Side-chain changes in a minibinder against an HD/PDEase domain protein

The target, an HD/PDEase domain-containing protein from Bacillota: MERINKILNNSKYKDYLNRNSFCEKDRVFCKHNLEHFLDVSRIAYIMVLEENMNVPKEIIYAIGLLHDIGRWVEYEGGEKHNKASYKMSLDILKECDFNKEEIEIILSGILNHRNSEAEGLDKIIYLADKKSRSCFLCNAEKLCKWSKEKKNLDIII

The starting binder, 94 residues long: MYRKTKKSKSGIIYTLEYDPETEILKVEIDLKTPKYDFSDTFELPQSQLKLFLINYDFDKIEDIDYDAAYEIKKSIYKILKGEPSWKEEFEEIN

The two are predicted to dock like this:
Amino acid sequence: MERINKILNNSKYKDYLNRNSFCEKDRVFCKHNLEHFLDVSRIAYIMVLEENMNVPKEIIYAIGLLHDIGRWVEYEGGEKHNKASYKMSLDILKECDFNKEEIEIILSGILNHRNSEAEGLDKIIYLADKKSRSCFLCNAEKLCKWSKEKKNLDIII
Amino acid sequence: MYRKTKKSKSGIIYTLEYDPETEILKVEIDLKTPKYDFSDTFELPQSQLKLFLINYDFDKIEDIDYDAAYEIKKSIYKILKGEPSWKEEFEEIN
Repeated sequence: MERINKILNNSKYKDYLNRNSFCEKDRVFCKHNLEHFLDVSRIAYIMVLEENMNVPKEIIYAIGLLHDIGRWVEYEGGEKHNKASYKMSLDILKECDFNKEEIEIILSGILNHRNSEAEGLDKIIYLADKKSRSCFLCNAEKLCKWSKEKKNLDIII
Repeated sequence: MYRKTKKSKSGIIYTLEYDPETEILKVEIDLKTPKYDFSDTFELPQSQLKLFLINYDFDKIEDIDYDAAYEIKKSIYKILKGEPSWKEEFEEIN
């Protein structure tokens, strides 16, 4: 997990986390913060293990940590958050000793993390992002427009 | 009063109606297909637009049509900030 700790200690990564937090200080529902990113990482890795996929842990955690790091750009009227996250992640991953093939895998997961038609690892990331909401005991659960089937009202992973 | 109605490639229909004199934005977002059936309607004072942008479940829209979700957010953001281009693709009505 050495390279994951390089991401967490990267000054750009810390700045982007803070920008997300500032834009979302009045958000009532699921915030796009480090806790969310780590939940996505852990859930995605559990799913990879349960599916007997051979994907390294550092690849999964890199995707989870970076997939929504660009949300603040969109909140500020900029480009789509998946594209912003893509560009920011390319920069950070080069600084954290990820090779070209690893970067391509990670960036695909980031770009497709909202794509319900994704396949393979990208589908795992999409599903993990959905499963990371803690809808049980959520103070805003009744205001949430998600269907019952999408809401995580029980712990299953 | 200004109105913008658009239909996305996925069949999402949204209407934004903004009155600069009252500073109230009406938002309607509709989709009716065999798989999806929702109709969301809001009447938002300008003071509530930022809270709407950060709290409305745009993830629901993004999962169906990412570009449509982005367009709605961008249009509301321009109204929120008073950007001169906020009227882009709006029609002035009575």

The site is rich in basic residues. One part centres on target R27, R71 and R114, another is the stretch from E74 to N82, and a third includes K130, K150 and the loop bearing K145, W146 and S147. In the starting design, the binder's first helix meets target D26 to F29. Its second helix sets D59, E62 and D63 against the basic side chains, and its third runs Y66, Y70 and Y77 along the E74 to N82 stretch. Binder D40, on a strand, pairs with target K145.

All structures and outcomes here come from computation, and no affinity has been measured. Each mutant is made from, and compared with, the best design so far, called the template.

Mutant 1. Once K73M is made, the binder is predicted to grip the target far more loosely than the template does. Binder K73, on the third helix, forms a salt bridge with target E74 while lying near the like-charged R71. Methionine has a similar reach but no charge, and the mutant cannot be placed on the target with confidence. The salt bridge probably outweighs the repulsion, though there are no reliable new contacts to check this against. K73 stays.

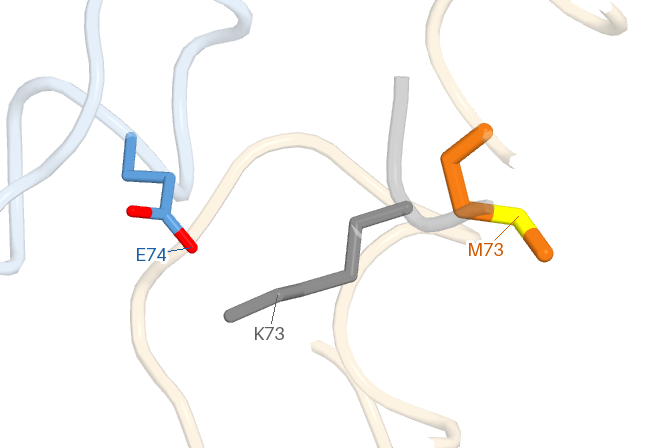
K73M beside target E74, with the mutant laid onto the template's pose, the old side chain in gray, the new one in orange and the target in blue. In every panel, a dashed line is a polar contact in that particular model; the description keeps to bonds found in a majority of the models.

Mutant 2. The change K60L far outperforms the template in predicted binding. Binder K60, on the second helix, only grazes target K145, whereas leucine packs against both K145 and W146. Binder Y36 also settles onto W146 and S147. A hydrophobic side chain plausibly suits the indole ring and the aliphatic stem of the lysine, and it removes a positive charge from a basic neighbourhood. The gain comes even though binder D59 and D63 lose their salt bridges to target R114 and binder K35 moves near target K150. This mutant becomes the template.

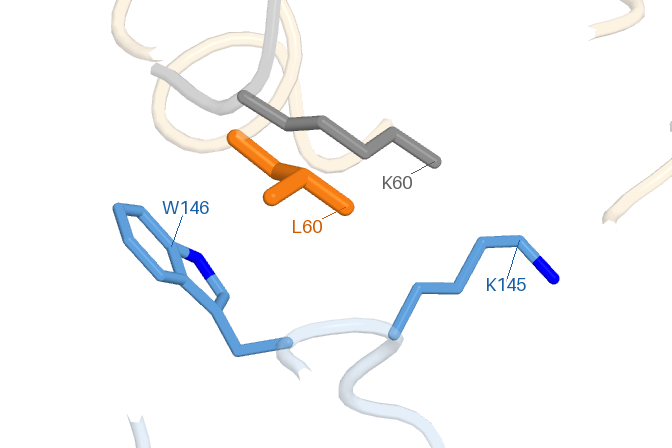
K60L with target K145 and W146.

Mutant 3. Y36Q likely disfavors complex formation. Binder Y36, on the fourth strand, lies against target W146 and S147, while glutamine finds no lasting contact. Binder Y56 picks up packing on target K145, but N55 no longer packs on target R27 and D59 loses its hydrogen bond to target H32. The broad ring seems to cover this loop in a way a flexible amide cannot. Y36 is kept.

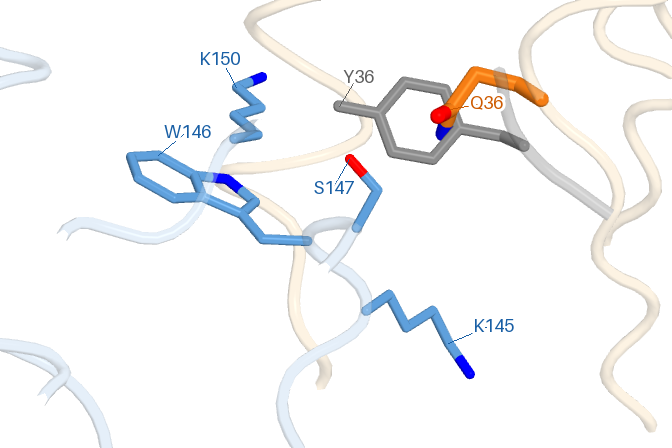
Y36Q with target K145, W146, S147 and K150.

Mutant 4. The Y70F mutant is modelled as a worse binder than the template. On the binder's third helix, either ring packs against target E74, E79 and K80, but only tyrosine can hydrogen bond to the backbone of G78. That bond is the only contact lost, so the hydroxyl appears to earn its place. The template keeps Y70.

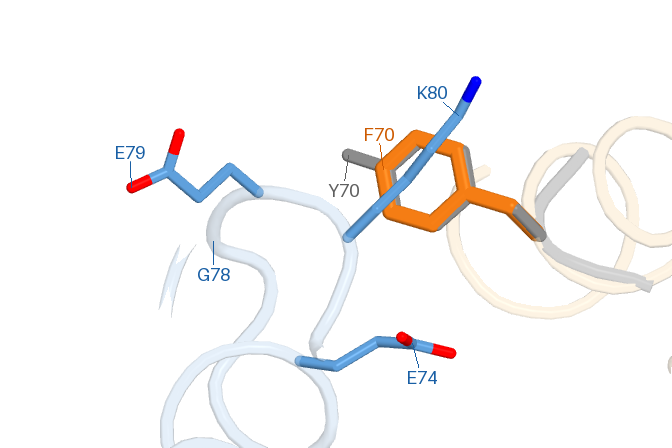
Y70F with target E74, G78, E79 and K80.

Mutant 5. With E62D, the binder is expected to hold the target more loosely than the template does. Binder E62 reaches from the second helix to form salt bridges with target R71 and R114. Aspartate has the same charge but is one methylene shorter, and it only brushes H81 and R114. Binder D59 also loses its hydrogen bond to target H32. The charge apparently needs the longer side chain to reach its partners, and E62 stays.

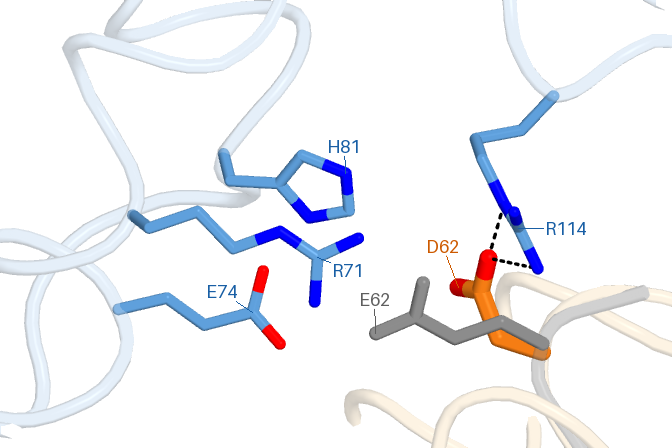
E62D with target R71, E74, H81 and R114.

Mutant 6. D63W underperforms the template in the prediction. Binder D63, also on the second helix, hydrogen bonds to target Y126, forms a salt bridge with K130 and packs on K130 and W146. Tryptophan packs on R114, Y126 and K130 but makes neither polar link. Nearby, binder D59 loses its bonds to target H32, R71 and R114, which new contacts from binder Y56 and D57 to target K145 do not make up for. The bulky ring probably disturbs a polar network that a small acid fits well. The change is dropped.

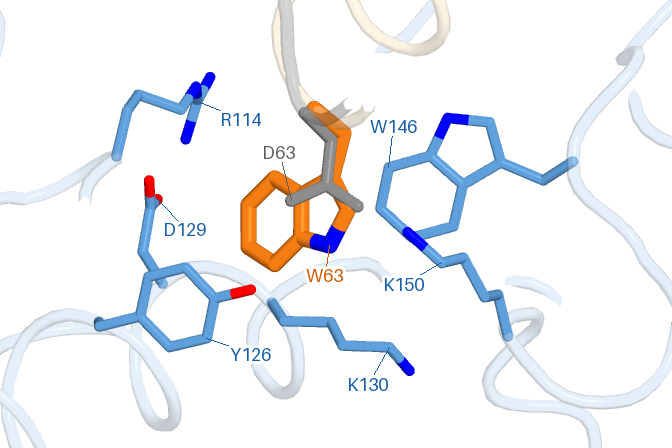
D63W with target R114, Y126, D129, K130, W146 and K150.

Mutant 7. I54V is predicted to favor complex formation. At this position on the binder's first helix, isoleucine and valine both pack on target R27 and hydrogen bond to it through the backbone. The slightly smaller side chain may fit more easily, but the contacts do not explain the improvement. The mutant becomes the template, now carrying K60L and I54V.

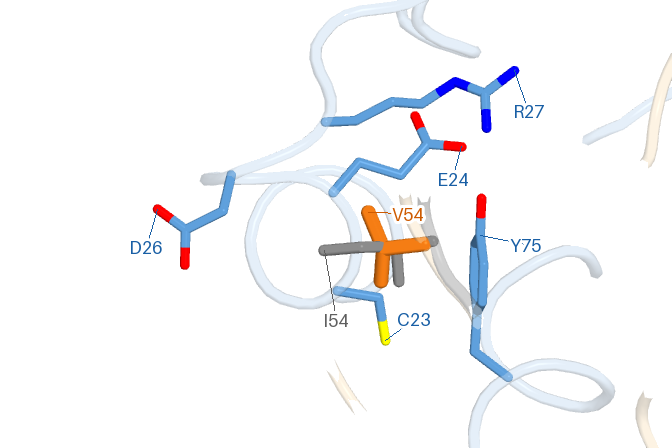
I54V with target C23, E24, D26, R27 and Y75.

Mutant 8. The L60Q mutant comes out as a far worse predicted binder than the template. Glutamine still packs on target K145 but gives up W146. Binder Y36 leaves W146 and S147 as well, and binder F38 leaves K145. New contacts, among them binder Y56 on target K145 and a restored salt bridge from binder D63 to target R114, do not compensate. Glutamine is neutral, so removing the original lysine's charge is apparently not enough. The three residues seen here suggest that hydrophobic packing on W146 is what counts, and that it helps seat the neighbouring strand. L60 is retained.

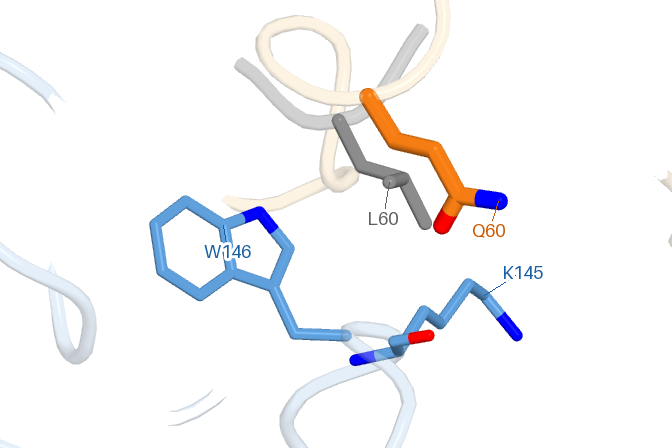
L60Q with target K145 and W146.

Mutant 9. After E83D, the binder is expected to grip the target about as tightly as the template does. The position lies in a binder loop, and neither acid has a steady contact with the target. A salt bridge appears between binder K35 and target E149, with no evident benefit. The template is unchanged.

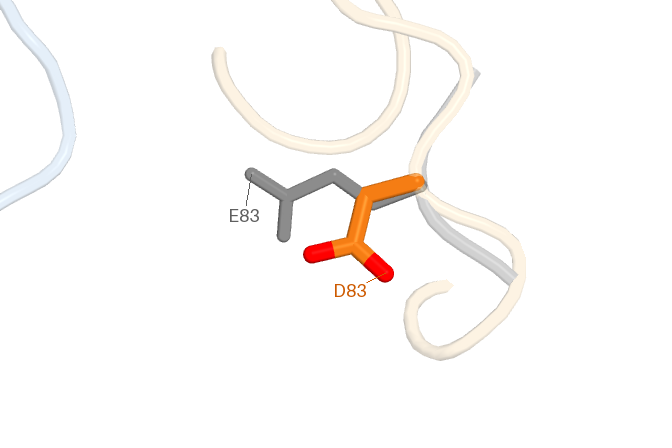
E83D, with no target residue close enough to draw.

Mutant 10. D59E falls short of the template in computed binding. Binder D59, on the second helix, forms salt bridges with target R27 and R71, a hydrogen bond with H32 and a backbone hydrogen bond with R114. Glutamate keeps all of these and adds a salt bridge to R133. However, binder D57 loses its hydrogen bond to target W146, and binder D63 stops packing on target K130. The longer side chain may gain its extra partner by nudging its neighbours out of place. D59 stays.

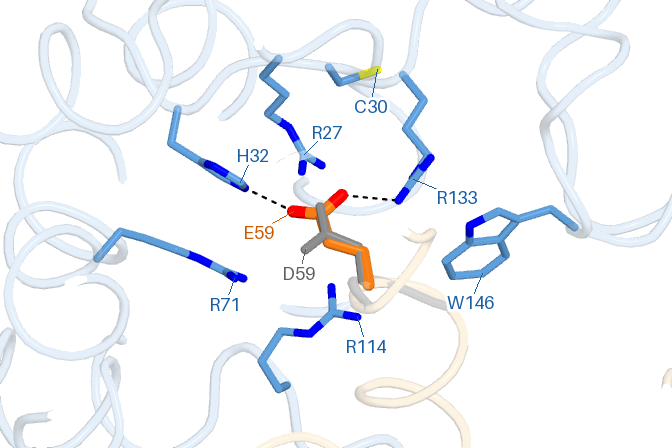
D59E with target R27, C30, H32, R71, R114, R133 and W146.

Mutant 11. E62D, tried again now that the template carries V54, likely disfavors complex formation. This time the binder's aspartate holds a salt bridge with target R114 but still misses R71. Binder Y66 gains a hydrogen bond to the backbone of target H81, and binder K73 is no longer close to target R71, yet neither offsets the loss. Both attempts suggest that it takes glutamate's length to engage the two arginines together, so E62 remains.

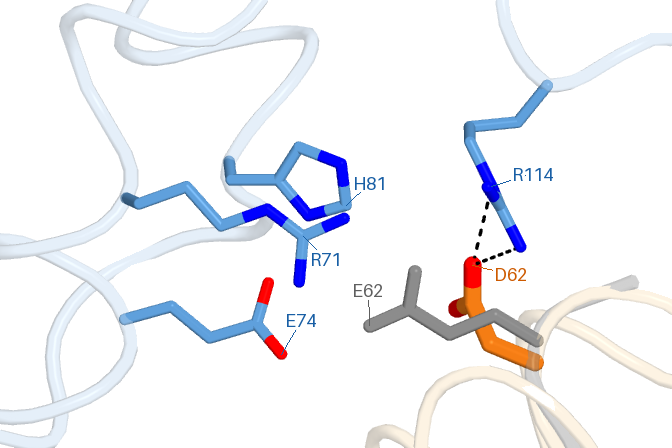
E62D in the V54 template, with target R71, E74, H81 and R114.

Mutant 12. The Y66F mutant is predicted to be a better binder than the template. Binder Y66, on the third helix, packs among target K80, H81, N82 and R114 and hydrogen bonds to H81 and N82. Phenylalanine keeps the packing and loses the hydrogen bonds, so the contacts alone do not account for the gain. One possibility is that those bonds fail to repay the cost of taking the hydroxyl out of water. The same change at position 70 has the opposite result, so each hydroxyl has to be judged in its own setting. Y66F joins K60L and I54V in the template.

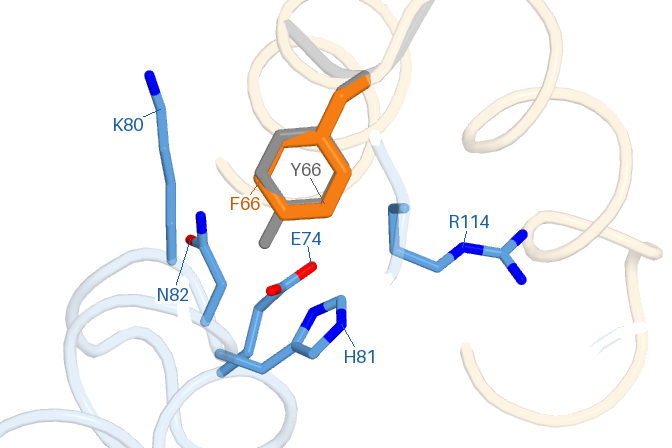
Y66F with target E74, K80, H81, N82 and R114.

Mutant 13. Once I61L is made, the modelled grip on the target is about the same as the template's. Although position 61 sits between L60 and E62 on the binder's second helix, neither isomer makes a lasting target contact. Binder K35 stops packing on target S147 at no apparent cost. The change is not carried forward.

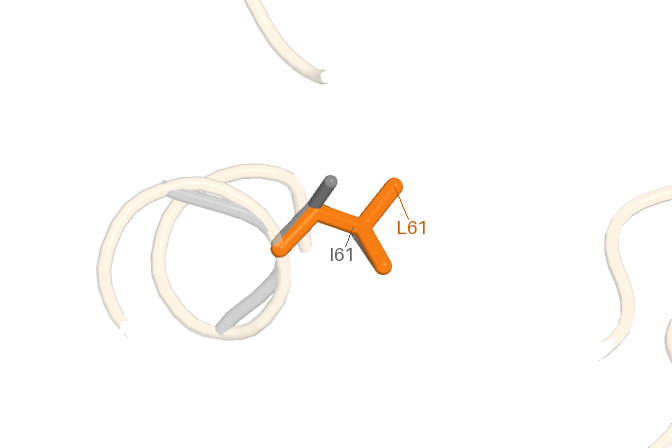
I61L, with no target residue near enough to show.

Mutant 14. D37N roughly matches the template in predicted binding. Position 37 lies between Y36 and F38 on the binder's fourth strand. Side chains alternate faces along a strand, which may be why neither the acid nor the amide engages the target as those neighbours do. D37 is left in place.

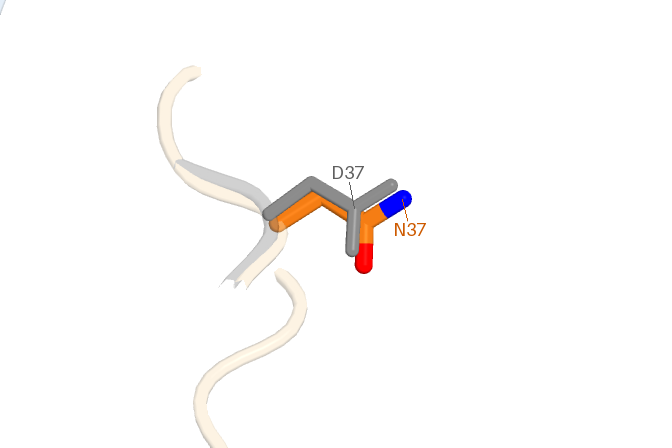
D37N, with no target residue within drawing range.

Mutant 15. K9P likely leaves complex formation unaffected. Binder K9 is in a loop with no steady target contact, and proline makes none either. The loop seems to tolerate both the lost charge and the stiffer backbone. The template keeps K9.

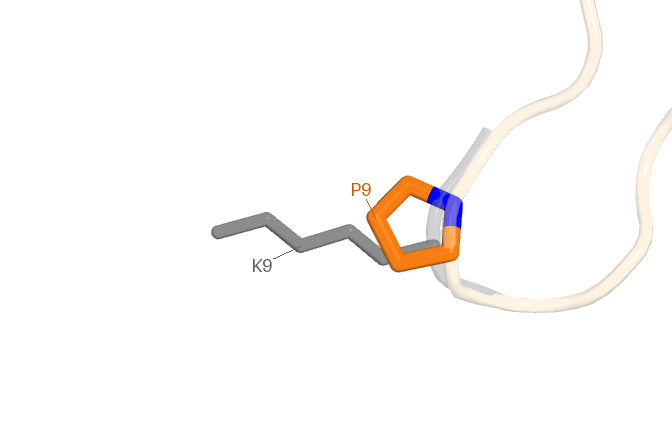
K9P, with no target residue close enough to appear.

Mutant 16. The D40Y mutant is computed to be a far worse binder than the template. Binder D40, on the fourth strand, packs on target K145 and forms a salt bridge with it, while tyrosine keeps only the packing. Along the same edge, binder K35 and Y36 come off target S147, and Y36 also leaves W146. Binder D57 gains contacts with target K145 and binder D63 pairs with target R114, without rescuing the result. The salt bridge probably anchors the strand against this loop, though the ring's bulk may also contribute to the loss. D40 is kept.

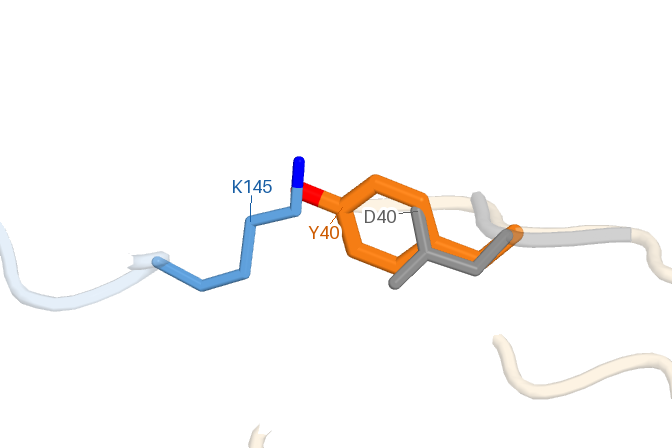
D40Y with target K145.

The best design overall is mutant 12, which carries I54V, K60L and Y66F. Its interface is modelled with confidence, and its predicted binding is far better than that of the starting design.

Its sequence: MYRKTKKSKSGIIYTLEYDPETEILKVEIDLKTPKYDFSDTFELPQSQLKLFLVNYDFDLIEDIDFDAAYEIKKSIYKILKGEPSWKEEFEEIN

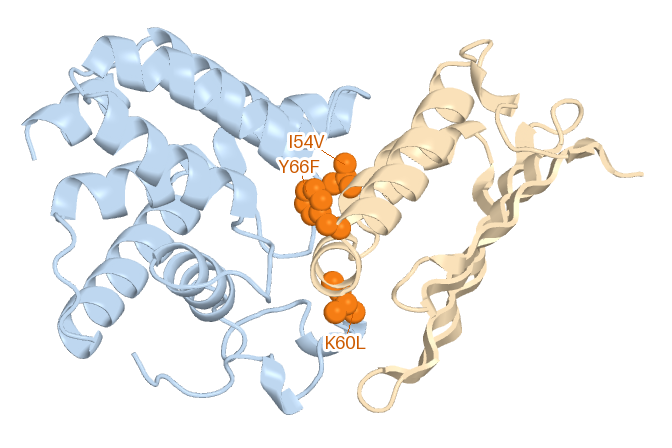
The whole final complex, with the target in pale blue, the binder in pale orange and the side chains that differ from the start as orange spheres.

Against this target, the predictions favor a binder that covers the K145 to S147 loop with hydrophobic side chains and pins it with an acid. That means leucine at binder position 60, tyrosine at 36 and aspartate at 40. Lysine or glutamine at 60, glutamine at 36 and tyrosine at 40 all go with lost packing on target W146 and weaker predicted binding.

At the basic centre of the site, they favor acids of the right length: aspartate at binder 59 for target R27, H32 and R71, glutamate at 62 for R71 and R114, and aspartate at 63 for Y126 and K130. Lengthening 59, shortening 62 or putting a bulky ring at 63 is best avoided.

On the third helix, the preferred residues are phenylalanine at 66, tyrosine at 70 for its bond to the backbone of target G78, and lysine at 73 to pair with target E74. Valine is preferred to isoleucine at 54, beside target R27, for reasons that remain unclear. The changes tried at binder positions 9, 37, 61 and 83, none of which has a steady target contact, make little predicted difference.